# A nanobody against an allophanate hydrolase C-terminal domain-containing protein

Target sequence: MKELFVNGTLMRGLELHSNLSDAEFIGEFKTAPCYRLYSIDDIHPGMYEIASDETNGVSVAGEIYRMSDECWAKVESGEPPYLYCGPVKLDDGRTVDGILFPREKAEGIHKDISDLGDWRIYEASKA

Starting nanobody, numbered sequentially rather than by an antibody scheme: QVQLVESGGGLVQAGGSLRLSCTASGRTSGIAFMAWFRQAPGKEREFLATVIFIGDYTYYMDSVKGRFTISRDKGKNTVYLQMDSLKPEDTAVYYCTALAEHQDYKRYWGQGTQVTVSS

All structures and outcomes here come from computational predictions judged at the interface, not from measurements.

## Contacts across the three CDRs

How does a nanobody mutant with Phe33Leu, Thr50Trp, Ile54Tyr and Tyr105His compare with the starting design?

Prediction: The modelled interface deteriorates sharply. Originally, binder Phe33 lies against target Glu123 and Ala124, while binder Thr50, Ile54 and Tyr105 meet target Ala124, Arg12 and Leu14/Glu15, respectively. Tryptophan may be too bulky for position 50, but the mutant cannot be placed reliably, so the cause is unresolved. The starting design remains the incumbent.

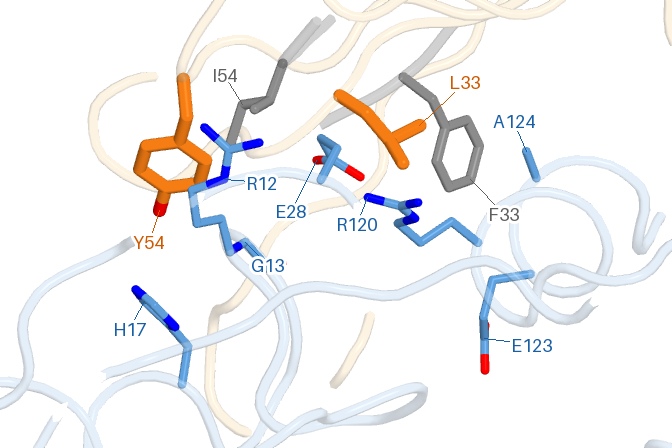
Ile54Tyr and Phe33Leu near target Arg12, Glu123 and Ala124, with old side chains gray, new ones orange and target residues blue. Only one of the repeated predictions is pictured each time, with dashes for its possible hydrogen bonds; the discussion ignores those that don't recur across predictions.

What follows from Tyr57Trp, Tyr59Arg, Tyr105Val and Arg107His?

Prediction: This set is expected to reduce affinity greatly. In the incumbent, Tyr57 hydrogen-bonds to target Glu28, Tyr59 covers target Leu116 and Ile121, and Arg107 hydrogen-bonds to the target backbone at Glu123, Ala124 and Lys126. Histidine probably lacks arginine's reach, although no dependable arrangement emerges to show which contacts survive.

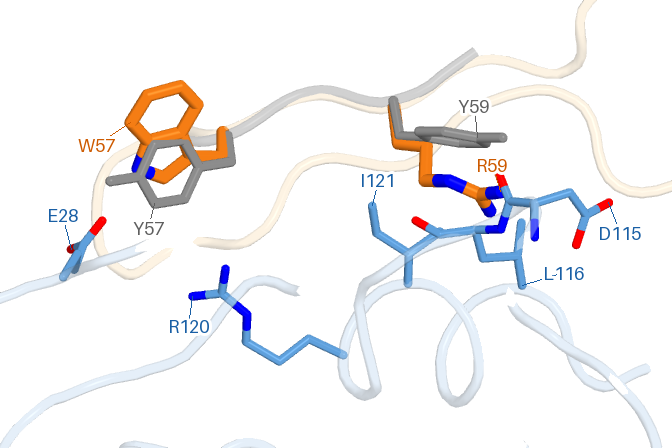
Tyr59Arg and Tyr57Trp, overlaid on the incumbent's pose, with target Glu28, Leu116 and Ile121.

What do Ile54Val in CDR2 and Glu101Val in CDR3 do together?

Prediction: The modelled interface improves, and this mutant becomes the incumbent. Val54 keeps isoleucine's contact with target Arg12. Glu101 touched target Gly13, whereas Val101 rests against target Leu14; binder Ala32 loosens its contact with target Gly13. Replacing a charge with a nonpolar group beside leucine plausibly helps, but neither substitution is tested alone.

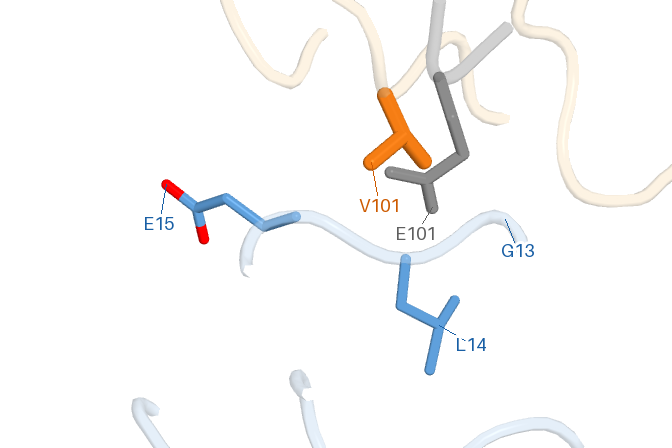
Glu101Val beside target Gly13, Leu14 and Glu15.

## Around the CDR2 tyrosines

How does the new incumbent respond to Tyr59Ser and Tyr105Arg?

Prediction: A large reduction in affinity is expected. Tyr105, which now hydrogen-bonds to target Glu123, gives way to an arginine that forms salt bridges with target Glu15 and Glu123 but approaches the target's like-charged Lys126. Ser59 retains target Ile121 but loses Leu116, and binder Val101 loses target Leu14. The salt bridges apparently cannot offset the repulsion and lost hydrophobic packing.

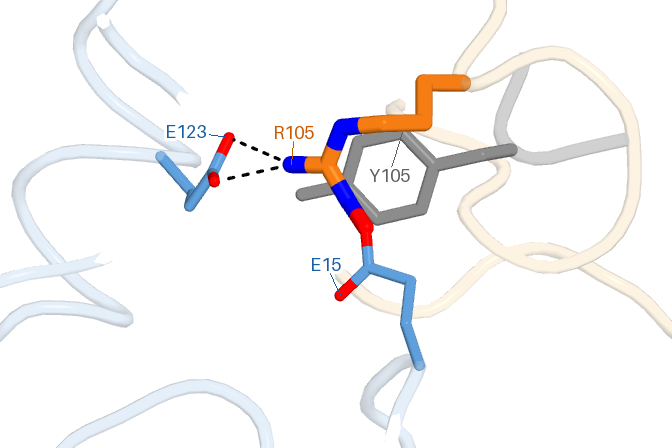
Tyr105Arg with target Glu15 and Glu123.

What happens with Ala32Glu, Gly55Leu, Tyr57Phe and Tyr59Met?

Prediction: The modelled interface deteriorates severely. Binder Ala32, Gly55 and Tyr57 only graze the target in the incumbent, so Tyr59 is the one substantial contact replaced. Losing its ring may matter, as may crowding at positions 32 and 55, but the mutant's placement is too uncertain to tell.

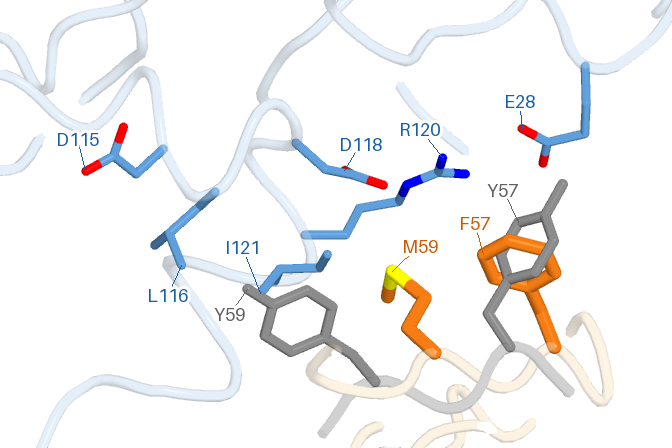
Tyr59Met and Tyr57Phe near target Leu116, Arg120 and Ile121.

How do Ala35Val and Tyr57His fare?

Prediction: The modelled interface is about as good as before, and the incumbent stays. Val35 packs against target Ala124, which alanine only brushed. His57 exchanges tyrosine's faint contact with target Arg120 for a hydrogen bond to target Glu28. Binder Phe33 gains packing, but Phe37 loses target Lys126 and Phe47 trades target Ala124 for Ile121, so gains and losses may cancel.

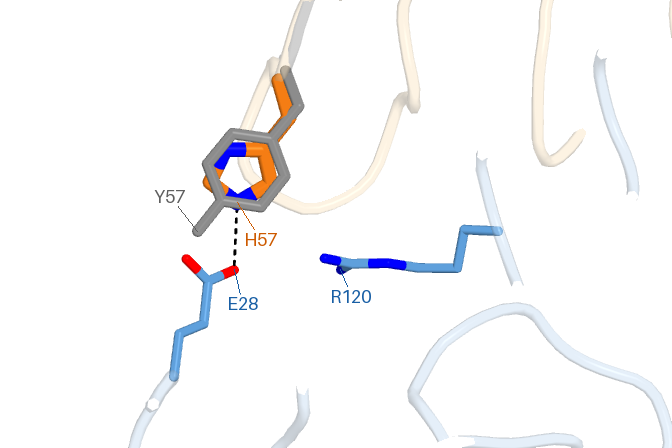
Tyr57His with target Glu28 and Arg120.

What is the effect of Tyr59Asn with Val101Thr?

Prediction: The pair should greatly reduce predicted affinity. Thr101 keeps valine's contact with target Leu14 and adds a hydrogen bond to the backbone of target Gly13. Asn59, like serine earlier, reaches target Ile121 but not Leu116. A small polar side chain seems a poor replacement for a ring spanning both hydrophobic residues, though threonine may share the cost.

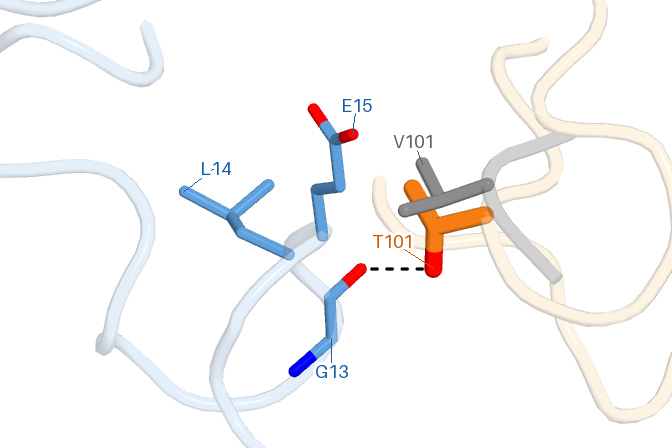
Val101Thr beside target Gly13, Leu14 and Glu15.

## The target's C-terminal helix and tail

What comes of combining Phe33Tyr, Val54Gln, Tyr105Pro and Arg107Asp?

Prediction: The modelled interface deteriorates markedly. Tyr33 adds a hydrogen bond to the backbone of target Glu123, and Gln54 adds one to target Arg12. However, Pro105 loses tyrosine's bond to target Glu123, and Asp107 merely contacts target Ala127, giving up arginine's backbone bonds. Arginine can donate hydrogen bonds to the carbonyls exposed at a helix end and aspartate cannot, which may explain much of the loss.

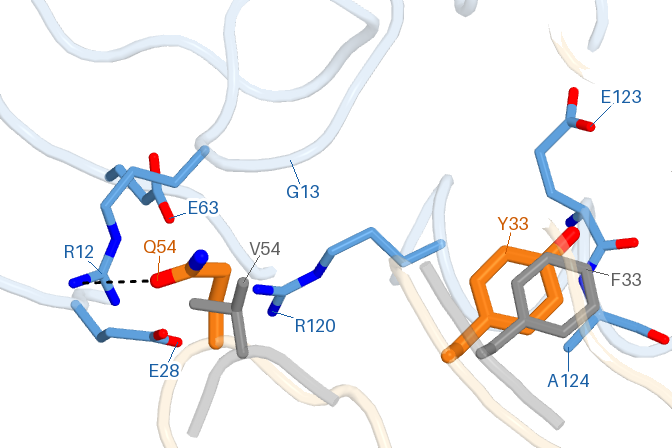
Phe33Tyr and Val54Gln near target Arg12, Glu123 and Ala124.

And if Arg107Asp is paired with Phe33Val?

Prediction: Expected affinity again falls steeply. Val33 scarcely reaches target Ala124, where phenylalanine covered both it and Glu123. Asp107 loses the backbone bonds and only skims target Ala127. As in the previous mutant, binder Phe37 loses target Lys126, suggesting a looser hold on the tail, though the two substitutions cannot be separated.

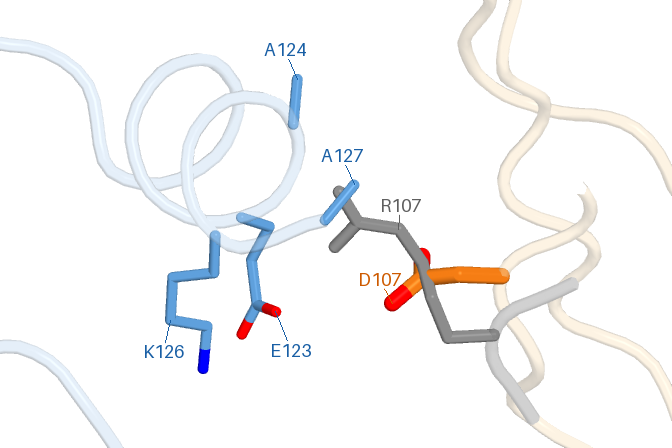
Arg107Asp with target Glu123, Ala124, Lys126 and Ala127.

## CDR1 and CDR2

What do Ala32Thr and Gly55Asn change?

Prediction: They are expected to enhance affinity, and both are carried forward. Ala32 and Gly55 had only marginal contact with the target. Thr32 now hydrogen-bonds to the backbone of target Gly13, and Asn55 to target Glu28, each also packing against its partner. Binder Tyr105 regains target Leu14. These modest polar side chains appear to bridge gaps without displacing established contacts.

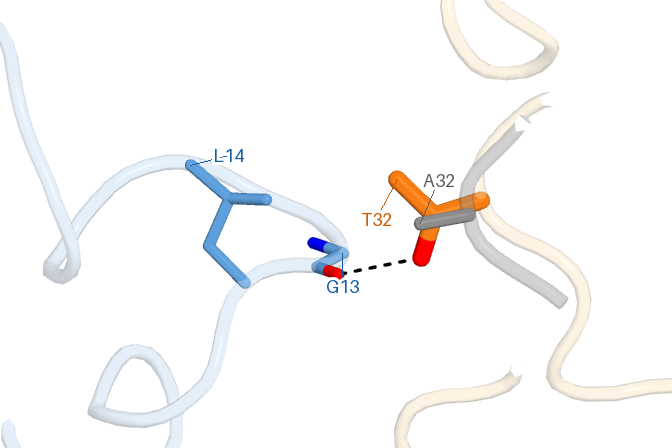
Ala32Thr beside target Gly13 and Leu14.

How does a mutant with Phe33Ala, Ile52Val, Asn55Ser and Tyr59Arg compare?

Prediction: Its modelled interface deteriorates drastically. The first three substitutions shorten side chains that met target Glu123/Ala124, Arg120/Ile121 and Glu28, respectively, while the fourth puts a charge where tyrosine covered hydrophobic residues. Lost packing is a reasonable guess, but there is no trustworthy bound structure to confirm it.

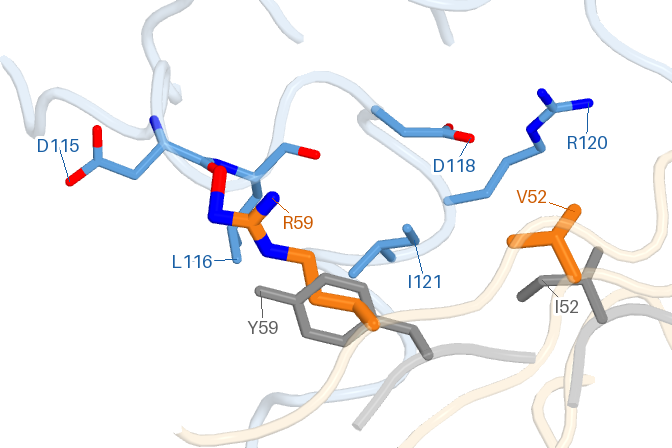
Tyr59Arg and Ile52Val near target Leu116, Arg120 and Ile121.

## CDR3 and the neighbouring loops

What results from Gly30Tyr, Met34Ile, Asp104Gly and Tyr105Ser?

Prediction: The modelled interface improves, and all four substitutions join the incumbent. Positions 30 and 34 make no consistent target contact before or after. Gly104 just brushes target Glu15, as does Ser105, which gives up tyrosine's packing on target Leu14 and Glu15 and its bond to Glu123. The contacts do not explain the gain, although removing Asp104 might ease repulsion from the acidic target surface.

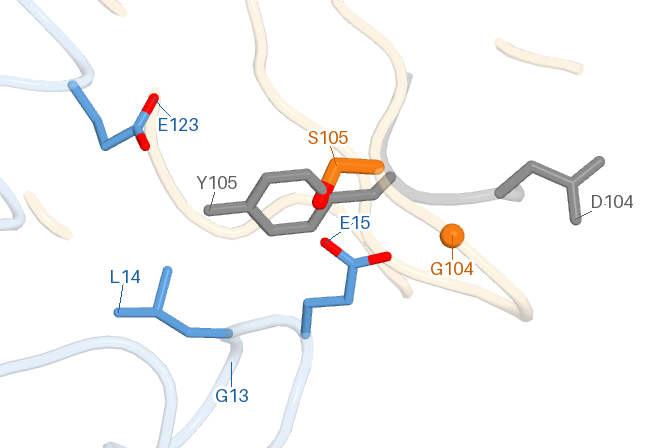
Tyr105Ser and Asp104Gly near target Leu14, Glu15 and Glu123.

Where do Ala35Thr and Val101Tyr lead?

Prediction: They are expected to reduce affinity. Position 35 still hardly meets target Ala124. Val101 now spans target Gly13, Leu14 and Glu15; tyrosine loses Gly13 but hydrogen-bonds to target Glu123. Binder Arg107 gains a salt bridge to that glutamate yet loses its backbone bond to target Ala124, which also parts from binder Phe47. The larger ring may unsettle the fit around the helix.

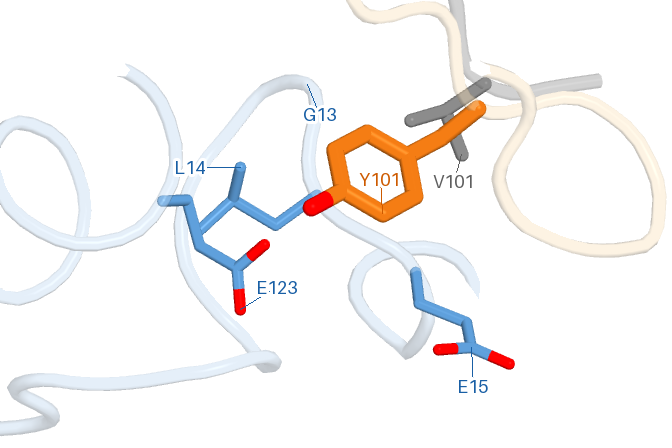
Val101Tyr with target Gly13, Leu14, Glu15 and Glu123.

What about Phe33Trp, Ile52Arg, Val54Ile and Tyr57Arg?

Prediction: The modelled interface deteriorates greatly. In the incumbent, Ile52 and Tyr57 lie against target Ile121, and Ile52 also meets target Arg120. Arginines here could repel that positive residue, and Trp33 could crowd the helix. Both ideas remain conjecture, since the mutant finds no convincing position on the target.

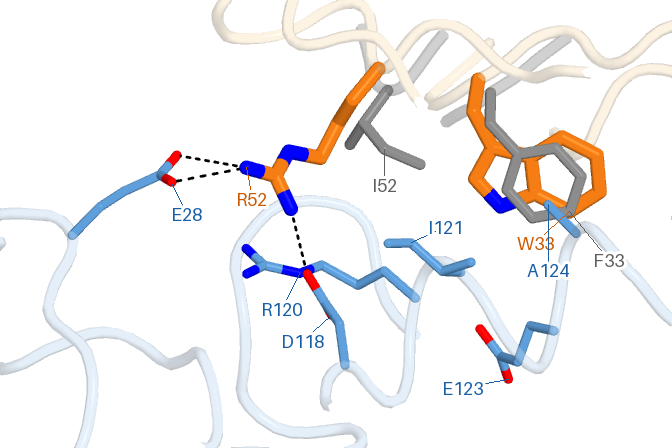
Ile52Arg and Phe33Trp near target Arg120, Ile121, Glu123 and Ala124.

How do Ser29Gly, Ala100Ser, Val101Thr and His102Tyr affect the design?

Prediction: A reduction in affinity is expected, so the incumbent stands. Binder positions 29, 100 and 102 have no lasting target contact in either design. Thr101 keeps target Leu14 but loses Gly13 and Glu15. Both mutants containing Thr101 fare worse, consistent with a preference for valine, though neither isolates it.

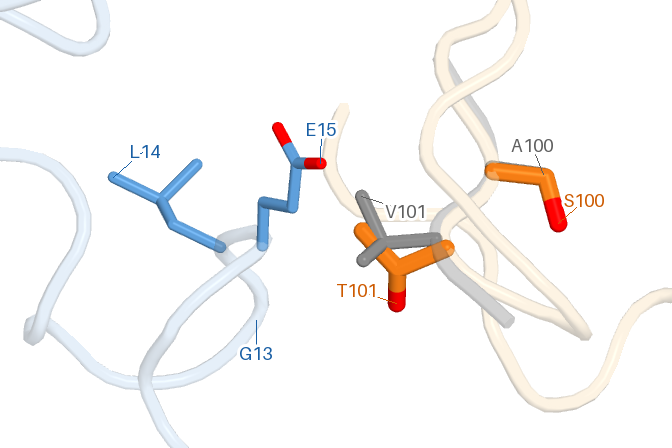
Val101Thr and Ala100Ser near target Gly13, Leu14 and Glu15.

## The whole interface

The best design carries Gly30Tyr, Ala32Thr, Met34Ile, Ile54Val, Gly55Asn, Glu101Val, Asp104Gly and Tyr105Ser. Its interface is confidently modelled and greatly improved over the start.

Its sequence: QVQLVESGGGLVQAGGSLRLSCTASGRTSYITFIAWFRQAPGKEREFLATVIFVNDYTYYMDSVKGRFTISRDKGKNTVYLQMDSLKPEDTAVYYCTALAVHQGSKRYWGQGTQVTVSS

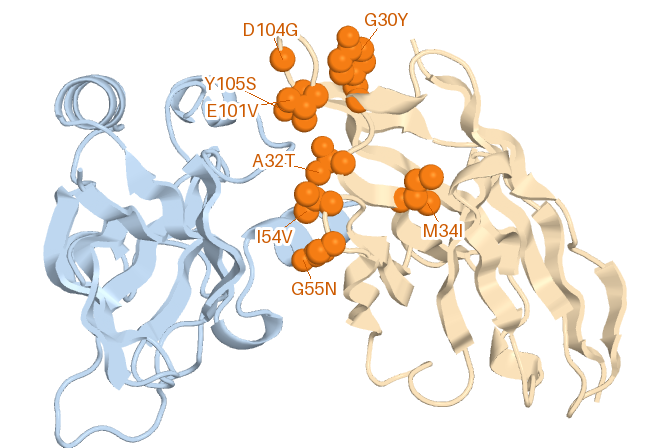
The final complex, with the target pale blue, the binder pale orange and side chains that differ from the start as orange spheres.

The predictions favor a binder that covers the target's C-terminal helix and tail with aromatic rings: Phe33 on target Glu123 and Ala124, Tyr59 on target Leu116 and Ile121, and the untested framework residues Phe37, Phe47 and Trp109 along target residues 124–127. Binder Thr50, Ile52 and Tyr57 add packing, while Arg107 donates hydrogen bonds to the target backbone.

Around this core, they favor compact side chains: valines at 54 and 101 against target Arg12 and Leu14, and the hydrogen-bond donors Thr32 and Asn55 facing target Gly13 and Glu28. Binder position 105 needs no ring.

They disfavor replacing binder Phe33, Tyr59 or Arg107. Every mutant that does so fares far worse, although always alongside other substitutions, and new hydrogen bonds or salt bridges elsewhere do not make up the difference.